# Designing a minibinder against UPF0346 protein FD40_GL000604

The target is the UPF0346 protein FD40_GL000604, from Bacilli.

Target sequence: MRQSFYQYLMTLRNPDSHTMIAEFANNAFNDQYFPKQMQDYEELSNYLELNGSYLPNMDVFDEAYRMYLDKMN

Starting minibinder sequence: MTEKSKKLIPEAKEEFEELKAFVEEQAAKGNITYAEAHGLGAGIYNVFWDLMDPDDRDELALVLIDRMREFRKIMAAN

Co-folded model of the target and the binder:
Amino acid sequence: MRQSFYQYLMTLRNPDSHTMIAEFANNAFNDQYFPKQMQDYEELSNYLELNGSYLPNMDVFDEAYRMYLDKMN
Amino acid sequence: MTEKSKKLIPEAKEEFEELKAFVEEQAAKGNITYAEAHGLGAGIYNVFWDLMDPDDRDELALVLIDRMREFRKIMAAN
Repeated sequence: MRQSFYQYLMTLRNPDSHTMIAEFANNAFNDQYFPKQMQDYEELSNYLELNGSYLPNMDVFDEAYRMYLDKMN
Repeated sequence: MTEKSKKLIPEAKEEFEELKAFVEEQAAKGNITYAEAHGLGAGIYNVFWDLMDPDDRDELALVLIDRMREFRKIMAAN
């Protein structure tokens, strides 16, 4: 069973970390509408473009998603 | 990767290069937002996504990721 992007992202939460990835994970945790079962990059990207005001820029999401793909393979 | 997907990836890259040229032109004129460019890229992505085997869609995602980064650079430059 392939882990969802959200499940992976939650493993990156670190309340003591100042990295942009950890902050993304923390904010996504608090985002009640995050599509937690979604795996497709385009669908996640579209959600975050519309609803992801907590991201400093989409490069942070792109980095996290690439890490996710590396983990899944 | 399937042989079908191996042929489709270069075709997708070619479509994205054509879109990149269009986005560069429109951005220089102030005629396009990043959201609009993203939507156009999503259209290309979705056509190829439907054609590709599910196990090979990660490779298509990597192509889209690279293209979206280029669009953000284009928007930042204009």

All structures and outcomes here are computed predictions, and none has been tested in the laboratory.

## The binder's second helix

What happens when Y45F takes the hydroxyl off a tyrosine in the binder's second helix? Computed binding goes down, and the starting design remains the running best. Phenylalanine keeps the ring but gives up the hydroxyl's hydrogen bonding. That may matter, but neither design can be placed reliably on the target, so no particular contact can be blamed.

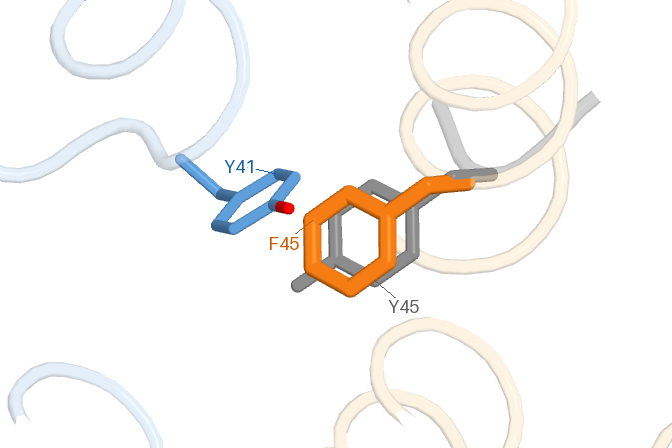
Y45F near target Y41, with the old binder laid onto the new pose, the old side chain in gray, the new one in orange and the target in blue. Here and below, any dashes link polar atoms that lie close in one sampled model; the description keeps to bonds found in a majority of the models.

How do Y34H and N46A fare together on the same helix? The pair comes out behind in the prediction and is dropped. One mutation trades tyrosine for a smaller, more polar ring, and the other cuts an amide back to a methyl group. The binding geometry is uncertain, and their effects cannot be separated.

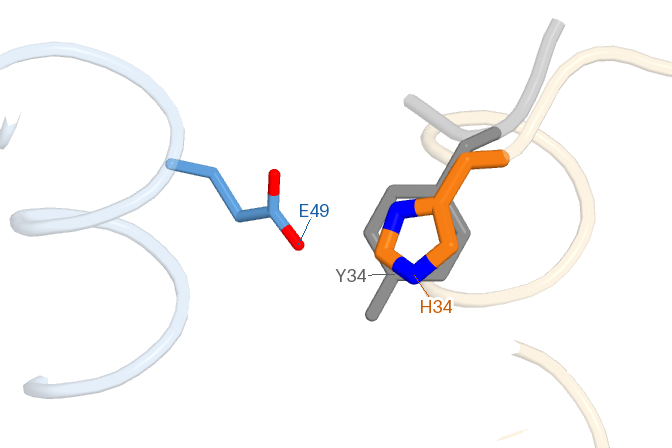
The binder's Y34H mutation, shown with target E49.

## Across the second and third helices

What does D66N do by neutralizing an aspartate in the binder's third helix? Predicted affinity is lower than for the start. Asparagine is about the same size as aspartate, which suggests that the charge is useful, though neither model is firm enough to identify a partner.

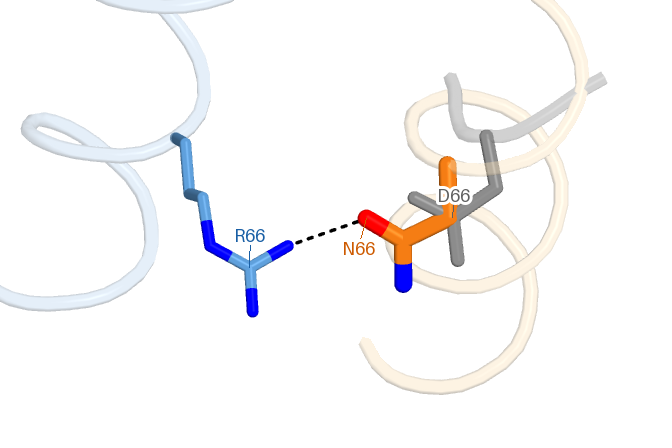
The binder's D66N mutation, shown with target R66.

How does the third helix take A61Y, which puts a large ring in place of a methyl group? This mutation is expected to reduce affinity, so alanine stays. The position may have little spare room, but without a dependable pose that is only a guess.

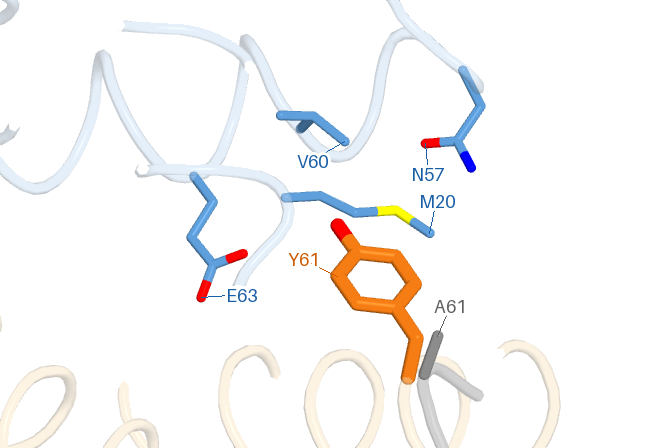
A61Y with target M20, N57, V60 and E63, the old binder laid onto the new pose.

What about R72K, an exchange of positive residues late in the third helix? The design falls behind the running best in the prediction. Lysine keeps the charge but lacks arginine's flat guanidinium group, so reach or hydrogen-bonding geometry could matter here. There are no trustworthy contacts to confirm this.

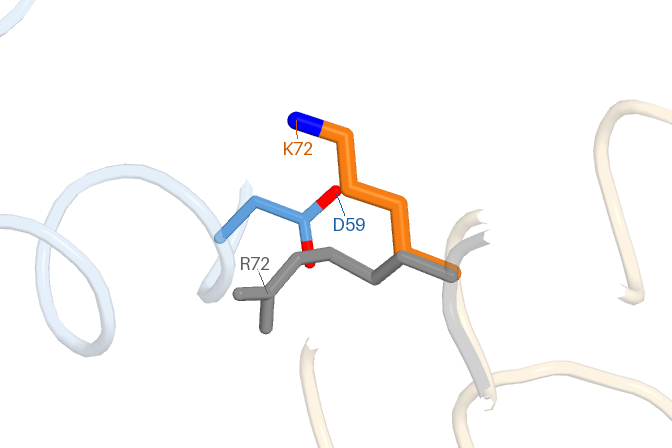
R72K with target D59, the old binder superimposed on the new pose.

And if R72E reverses the charge at that position? Computed binding drops, and arginine is retained. The placement is again unresolved, but the two substitutions together suggest a preference for arginine that goes beyond its charge.

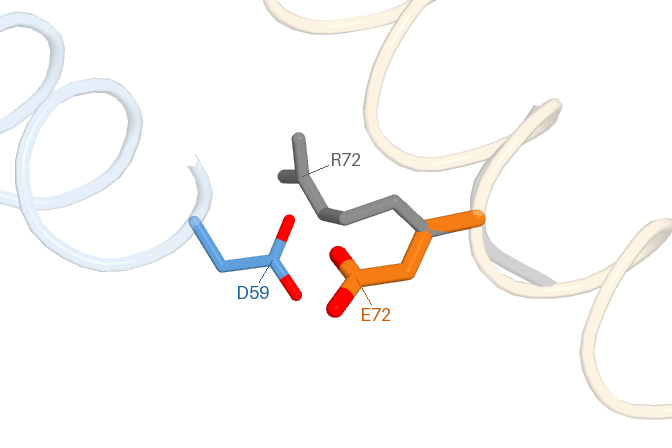
R72E with target D59, the old binder overlaid on the new pose.

What follows when D58W replaces a small acid with a bulky aromatic residue early in the third helix? Predicted affinity is about the same, and the mutation is not adopted. Since neither design settles convincingly on the target, this says little about what the position would prefer in a well-formed interface.

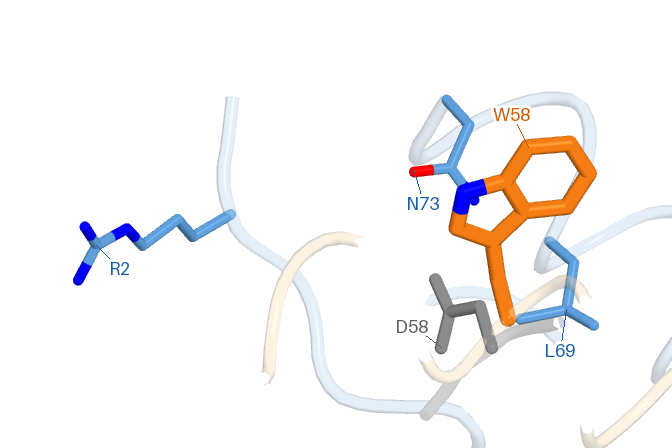
The binder's D58W mutation, shown with target R2, L69 and N73.

How does I65D, which puts an acid in the middle of the third helix, affect the design? It is expected to reduce affinity and is set aside. Aspartate removes hydrophobic surface and is costly to bury. Either could contribute, although the poses are too uncertain to tell.

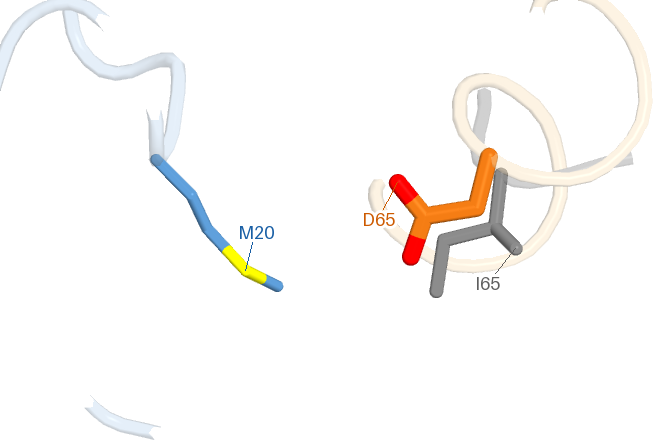
I65D with target M20, the old binder laid onto the new pose.

Does it matter if L64F makes the neighbouring leucine aromatic? Computed binding is essentially unchanged, so the start is still the running best. Both side chains are hydrophobic, and neither gives a well-defined complex to interpret.

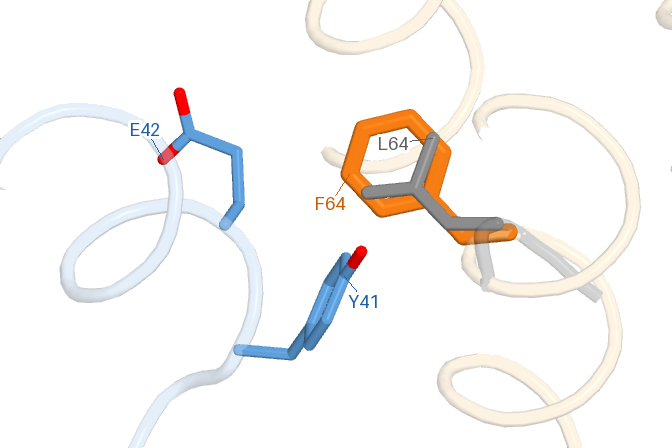
The binder's L64F mutation, shown with target Y41 and E42.

What does A42Q bring to the middle of the binder's second helix? Predicted affinity is lower, and alanine is kept. Glutamine is longer and more polar, so it may need space or hydrogen-bond partners that are unavailable. No reliable contacts explain the result.

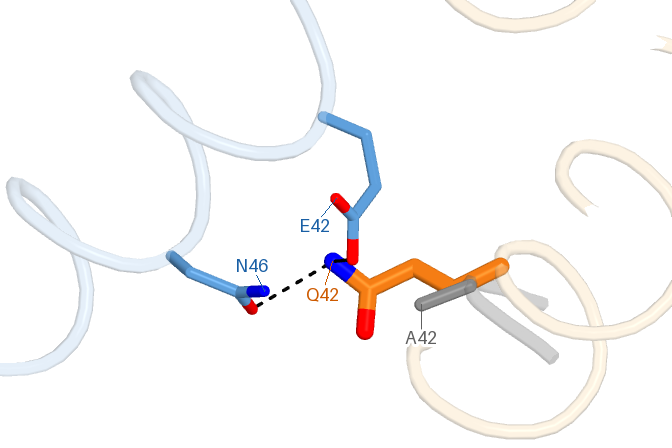
The binder's A42Q mutation, shown with target E42 and N46.

What happens when I65M swaps isoleucine for methionine in the third helix? Computed binding goes up sharply, and this design becomes the running best. Where the isoleucine design has no dependable placement, binder M65 nestles among target Y41, D62, Y65 and R66.

Tyrosine rings and the carbon portions of charged side chains can make a good setting for a nonpolar residue. Methionine is unbranched and flexible, so it plausibly reaches into this site in a way that branched isoleucine and short, charged aspartate cannot. Shape appears to count alongside hydrophobicity.

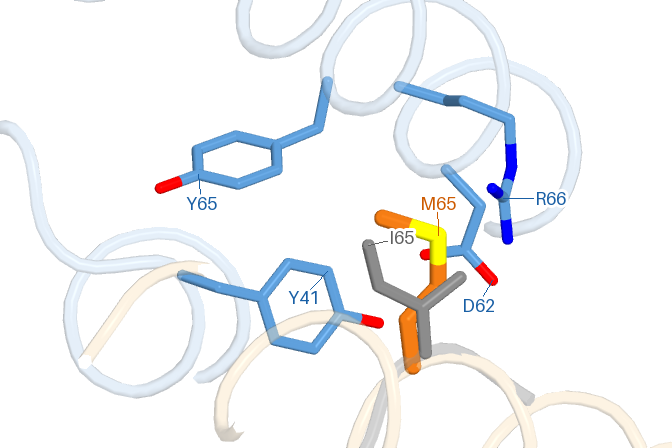
The binder's I65M mutation, shown with target Y41, D62, Y65 and R66.

## The surface around target E42

With M65 in place, how does N46Y in the binder's second helix fare? It comes out ahead in the prediction and is carried forward. The old asparagine only grazes target E42, whereas the tyrosine lies against that glutamate and hydrogen-bonds to it. Tyrosine probably suits the spot because its ring can cover the glutamate's carbon chain while its hydroxyl supplies a polar partner.

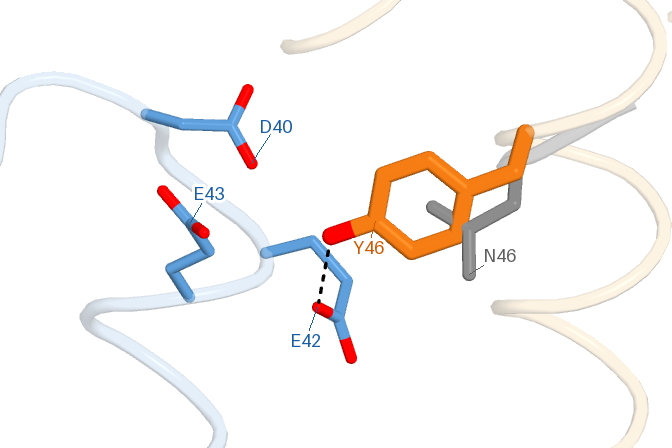
The binder's N46Y mutation, shown with target D40, E42 and E43.

What is the effect of H38R, about two turns earlier on that helix? Predicted affinity is higher, and R38 joins the running best. The histidine hydrogen-bonds to target E42 and rests against target N46, while the arginine instead leans on target E49. A long, positive side chain may complement this acidic surface, but no salt bridge from it appears in this design, so the contacts alone do not account for the gain.

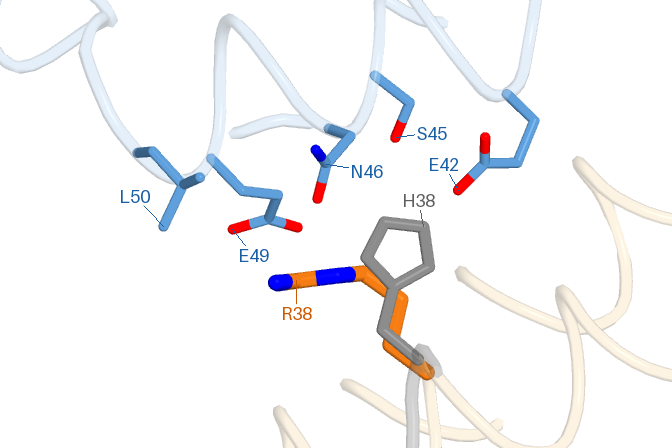
The binder's H38R mutation, shown with target E42, S45, N46, E49 and L50.

## The region of target Y41 and S45

What comes of pairing P10A in the binder's first helix with M68F in its third? The combination is expected to enhance affinity, and both mutations are kept. Position 10 makes no lasting contact with the target as either residue. At position 68, methionine only brushes target Y41, while phenylalanine sits against it. Elsewhere, binder R38 gains a salt bridge with target E42 and hydrogen bonds to the E42 backbone and to target S45.

Contact between aromatic rings is a plausible explanation, but replacing proline with alanine could also steady the first helix. Because the mutations arrive together, neither can take sole credit.

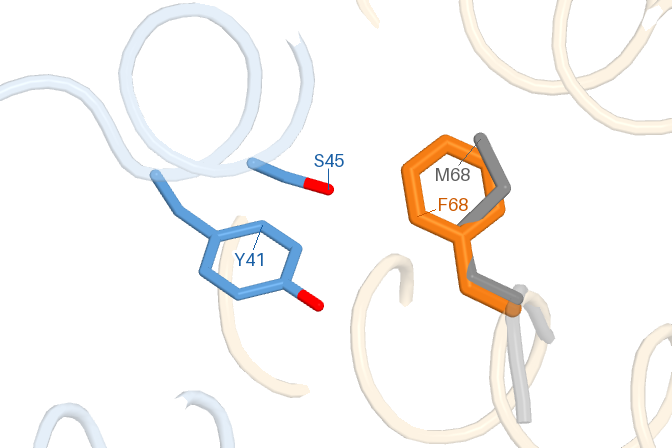
The binder's M68F mutation, shown with target Y41 and S45.

What if Y46N and F68M restore the starting residues at these two binder positions, with the other mutations left in place? Computed binding goes down steeply, and the running best stands. Y46, which by now hydrogen-bonds to target D40 as well as E42, gives way to an asparagine with no persistent contact. Methionine at 68 hardly reaches target Y41, and binder R38 loses its salt bridge and hydrogen bonds to target E42 and S45.

The large drop suggests that the aromatic residues help hold this part of the interface together, though it does not show how much each contributes.

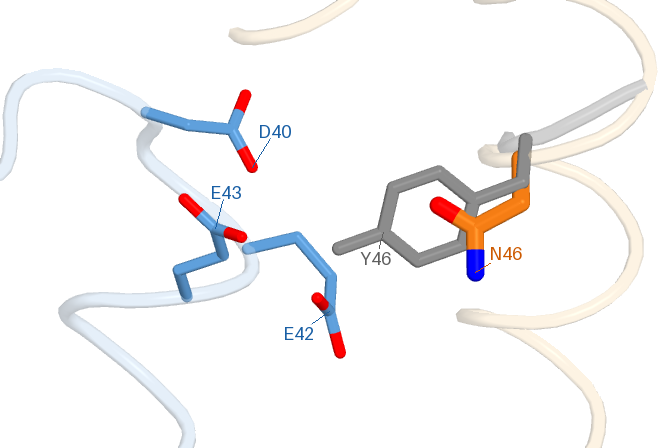
The binder's Y46N mutation, shown with target D40, E42 and E43.

How does the running best respond to E17D in the first helix together with F68R in the third? The design comes out behind in the prediction, and neither mutation is kept. Binder position 17 has no steady partner on the target before or after. R68 gives up phenylalanine's contact with target Y41 and instead lies along target E42, forming a salt bridge with it and a hydrogen bond to target S45. Meanwhile, binder R38 loses its own bonds to those same residues. The changes centre on position 68, but this design alone cannot rule out an effect of E17D.

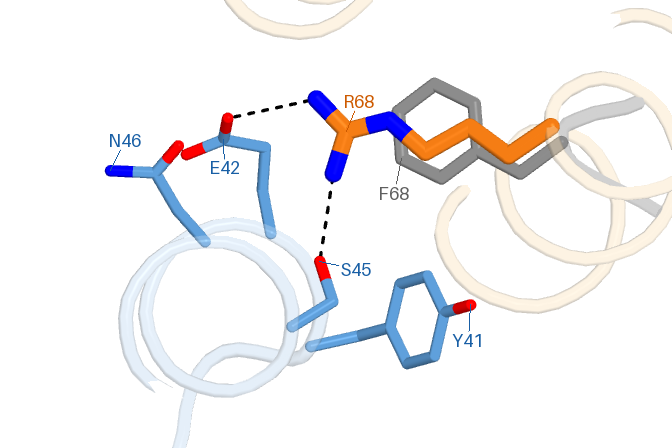
The binder's F68R mutation, shown with target Y41, E42, S45 and N46.

What does F68R do by itself? Predicted affinity is lower than for the running best, so phenylalanine stays, and E17D is not needed to produce a loss. R68 again leaves target Y41 for E42 and S45, while binder R38 loses its salt bridge and backbone hydrogen bond to E42, along with its packing against S45.

The likely reading is that the two arginines compete for the same partners while Y41 loses an aromatic neighbour. A new salt bridge has to be weighed against whatever it displaces.

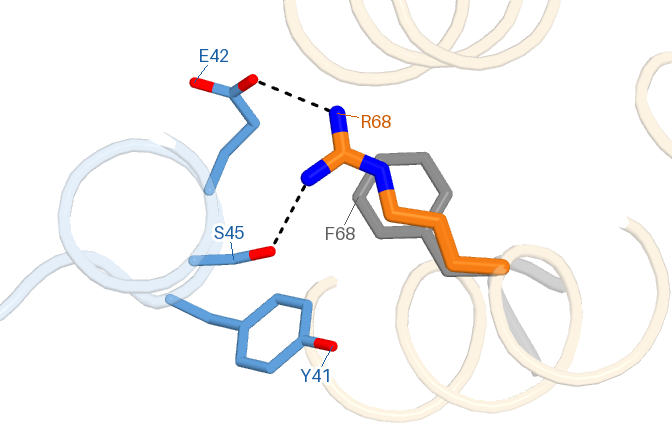
The binder's F68R mutation, shown with target Y41, E42 and S45.

## The interface as a whole

The best design overall carries P10A, H38R, N46Y, I65M and M68F. It comes out far ahead of the start in the prediction, and its interface is modelled with confidence.

Final sequence: MTEKSKKLIAEAKEEFEELKAFVEEQAAKGNITYAEARGLGAGIYYVFWDLMDPDDRDELALVLMDRFREFRKIMAAN

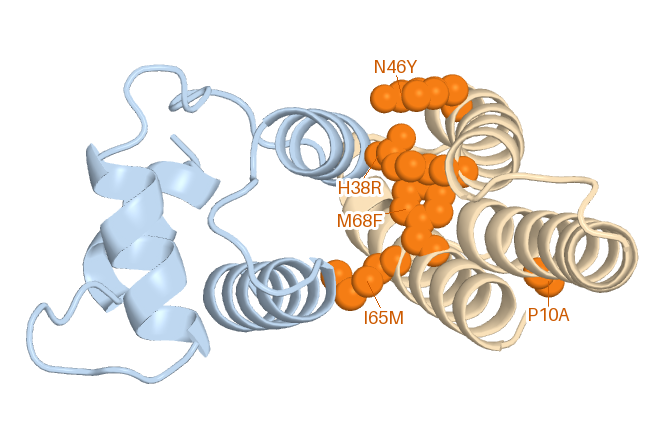
The whole final complex, with the target in pale blue, the binder in pale orange and the side chains that differ from the start as orange spheres.

What does this target want from a binder? The predictions favor a nonpolar patch on the binder's third helix that gathers around target Y41. Flexible methionine at 65 has the clearest support, fitting among target Y41, D62, Y65 and R66. Binder A61, L64 and the aromatic F68 also meet Y41, while binder L62 covers target L69.

Along the second helix, they favor hydrogen-bond donors facing the target's acids. Binder Y45 and Y46 engage target D40 and E42, binder Y34 bonds to target E49, and binder R38 spans target E42 and S45. Among them, the binder's small A42 sits against target E42.

Complementary charges complete the modelled interface. Binder D58 pairs with target R2, and binder D66 with target R66. Binder R69 and R72 reach target D59, with R72 also meeting target D62 and M58. In hindsight, these bonds and those of the tyrosines may explain the predicted losses at binder positions 45, 66 and 72, although those mutations were tried before a reliable pose emerged.

The predictions argue against an acid at binder position 65, tyrosine at 61, glutamine at 42, and an arginine at 68 that appears to compete with R38. They favor keeping 42 and 61 small, 65 flexible and nonpolar, and 46 and 68 aromatic, with hydroxyls and charges placed to meet the target's polar side chains.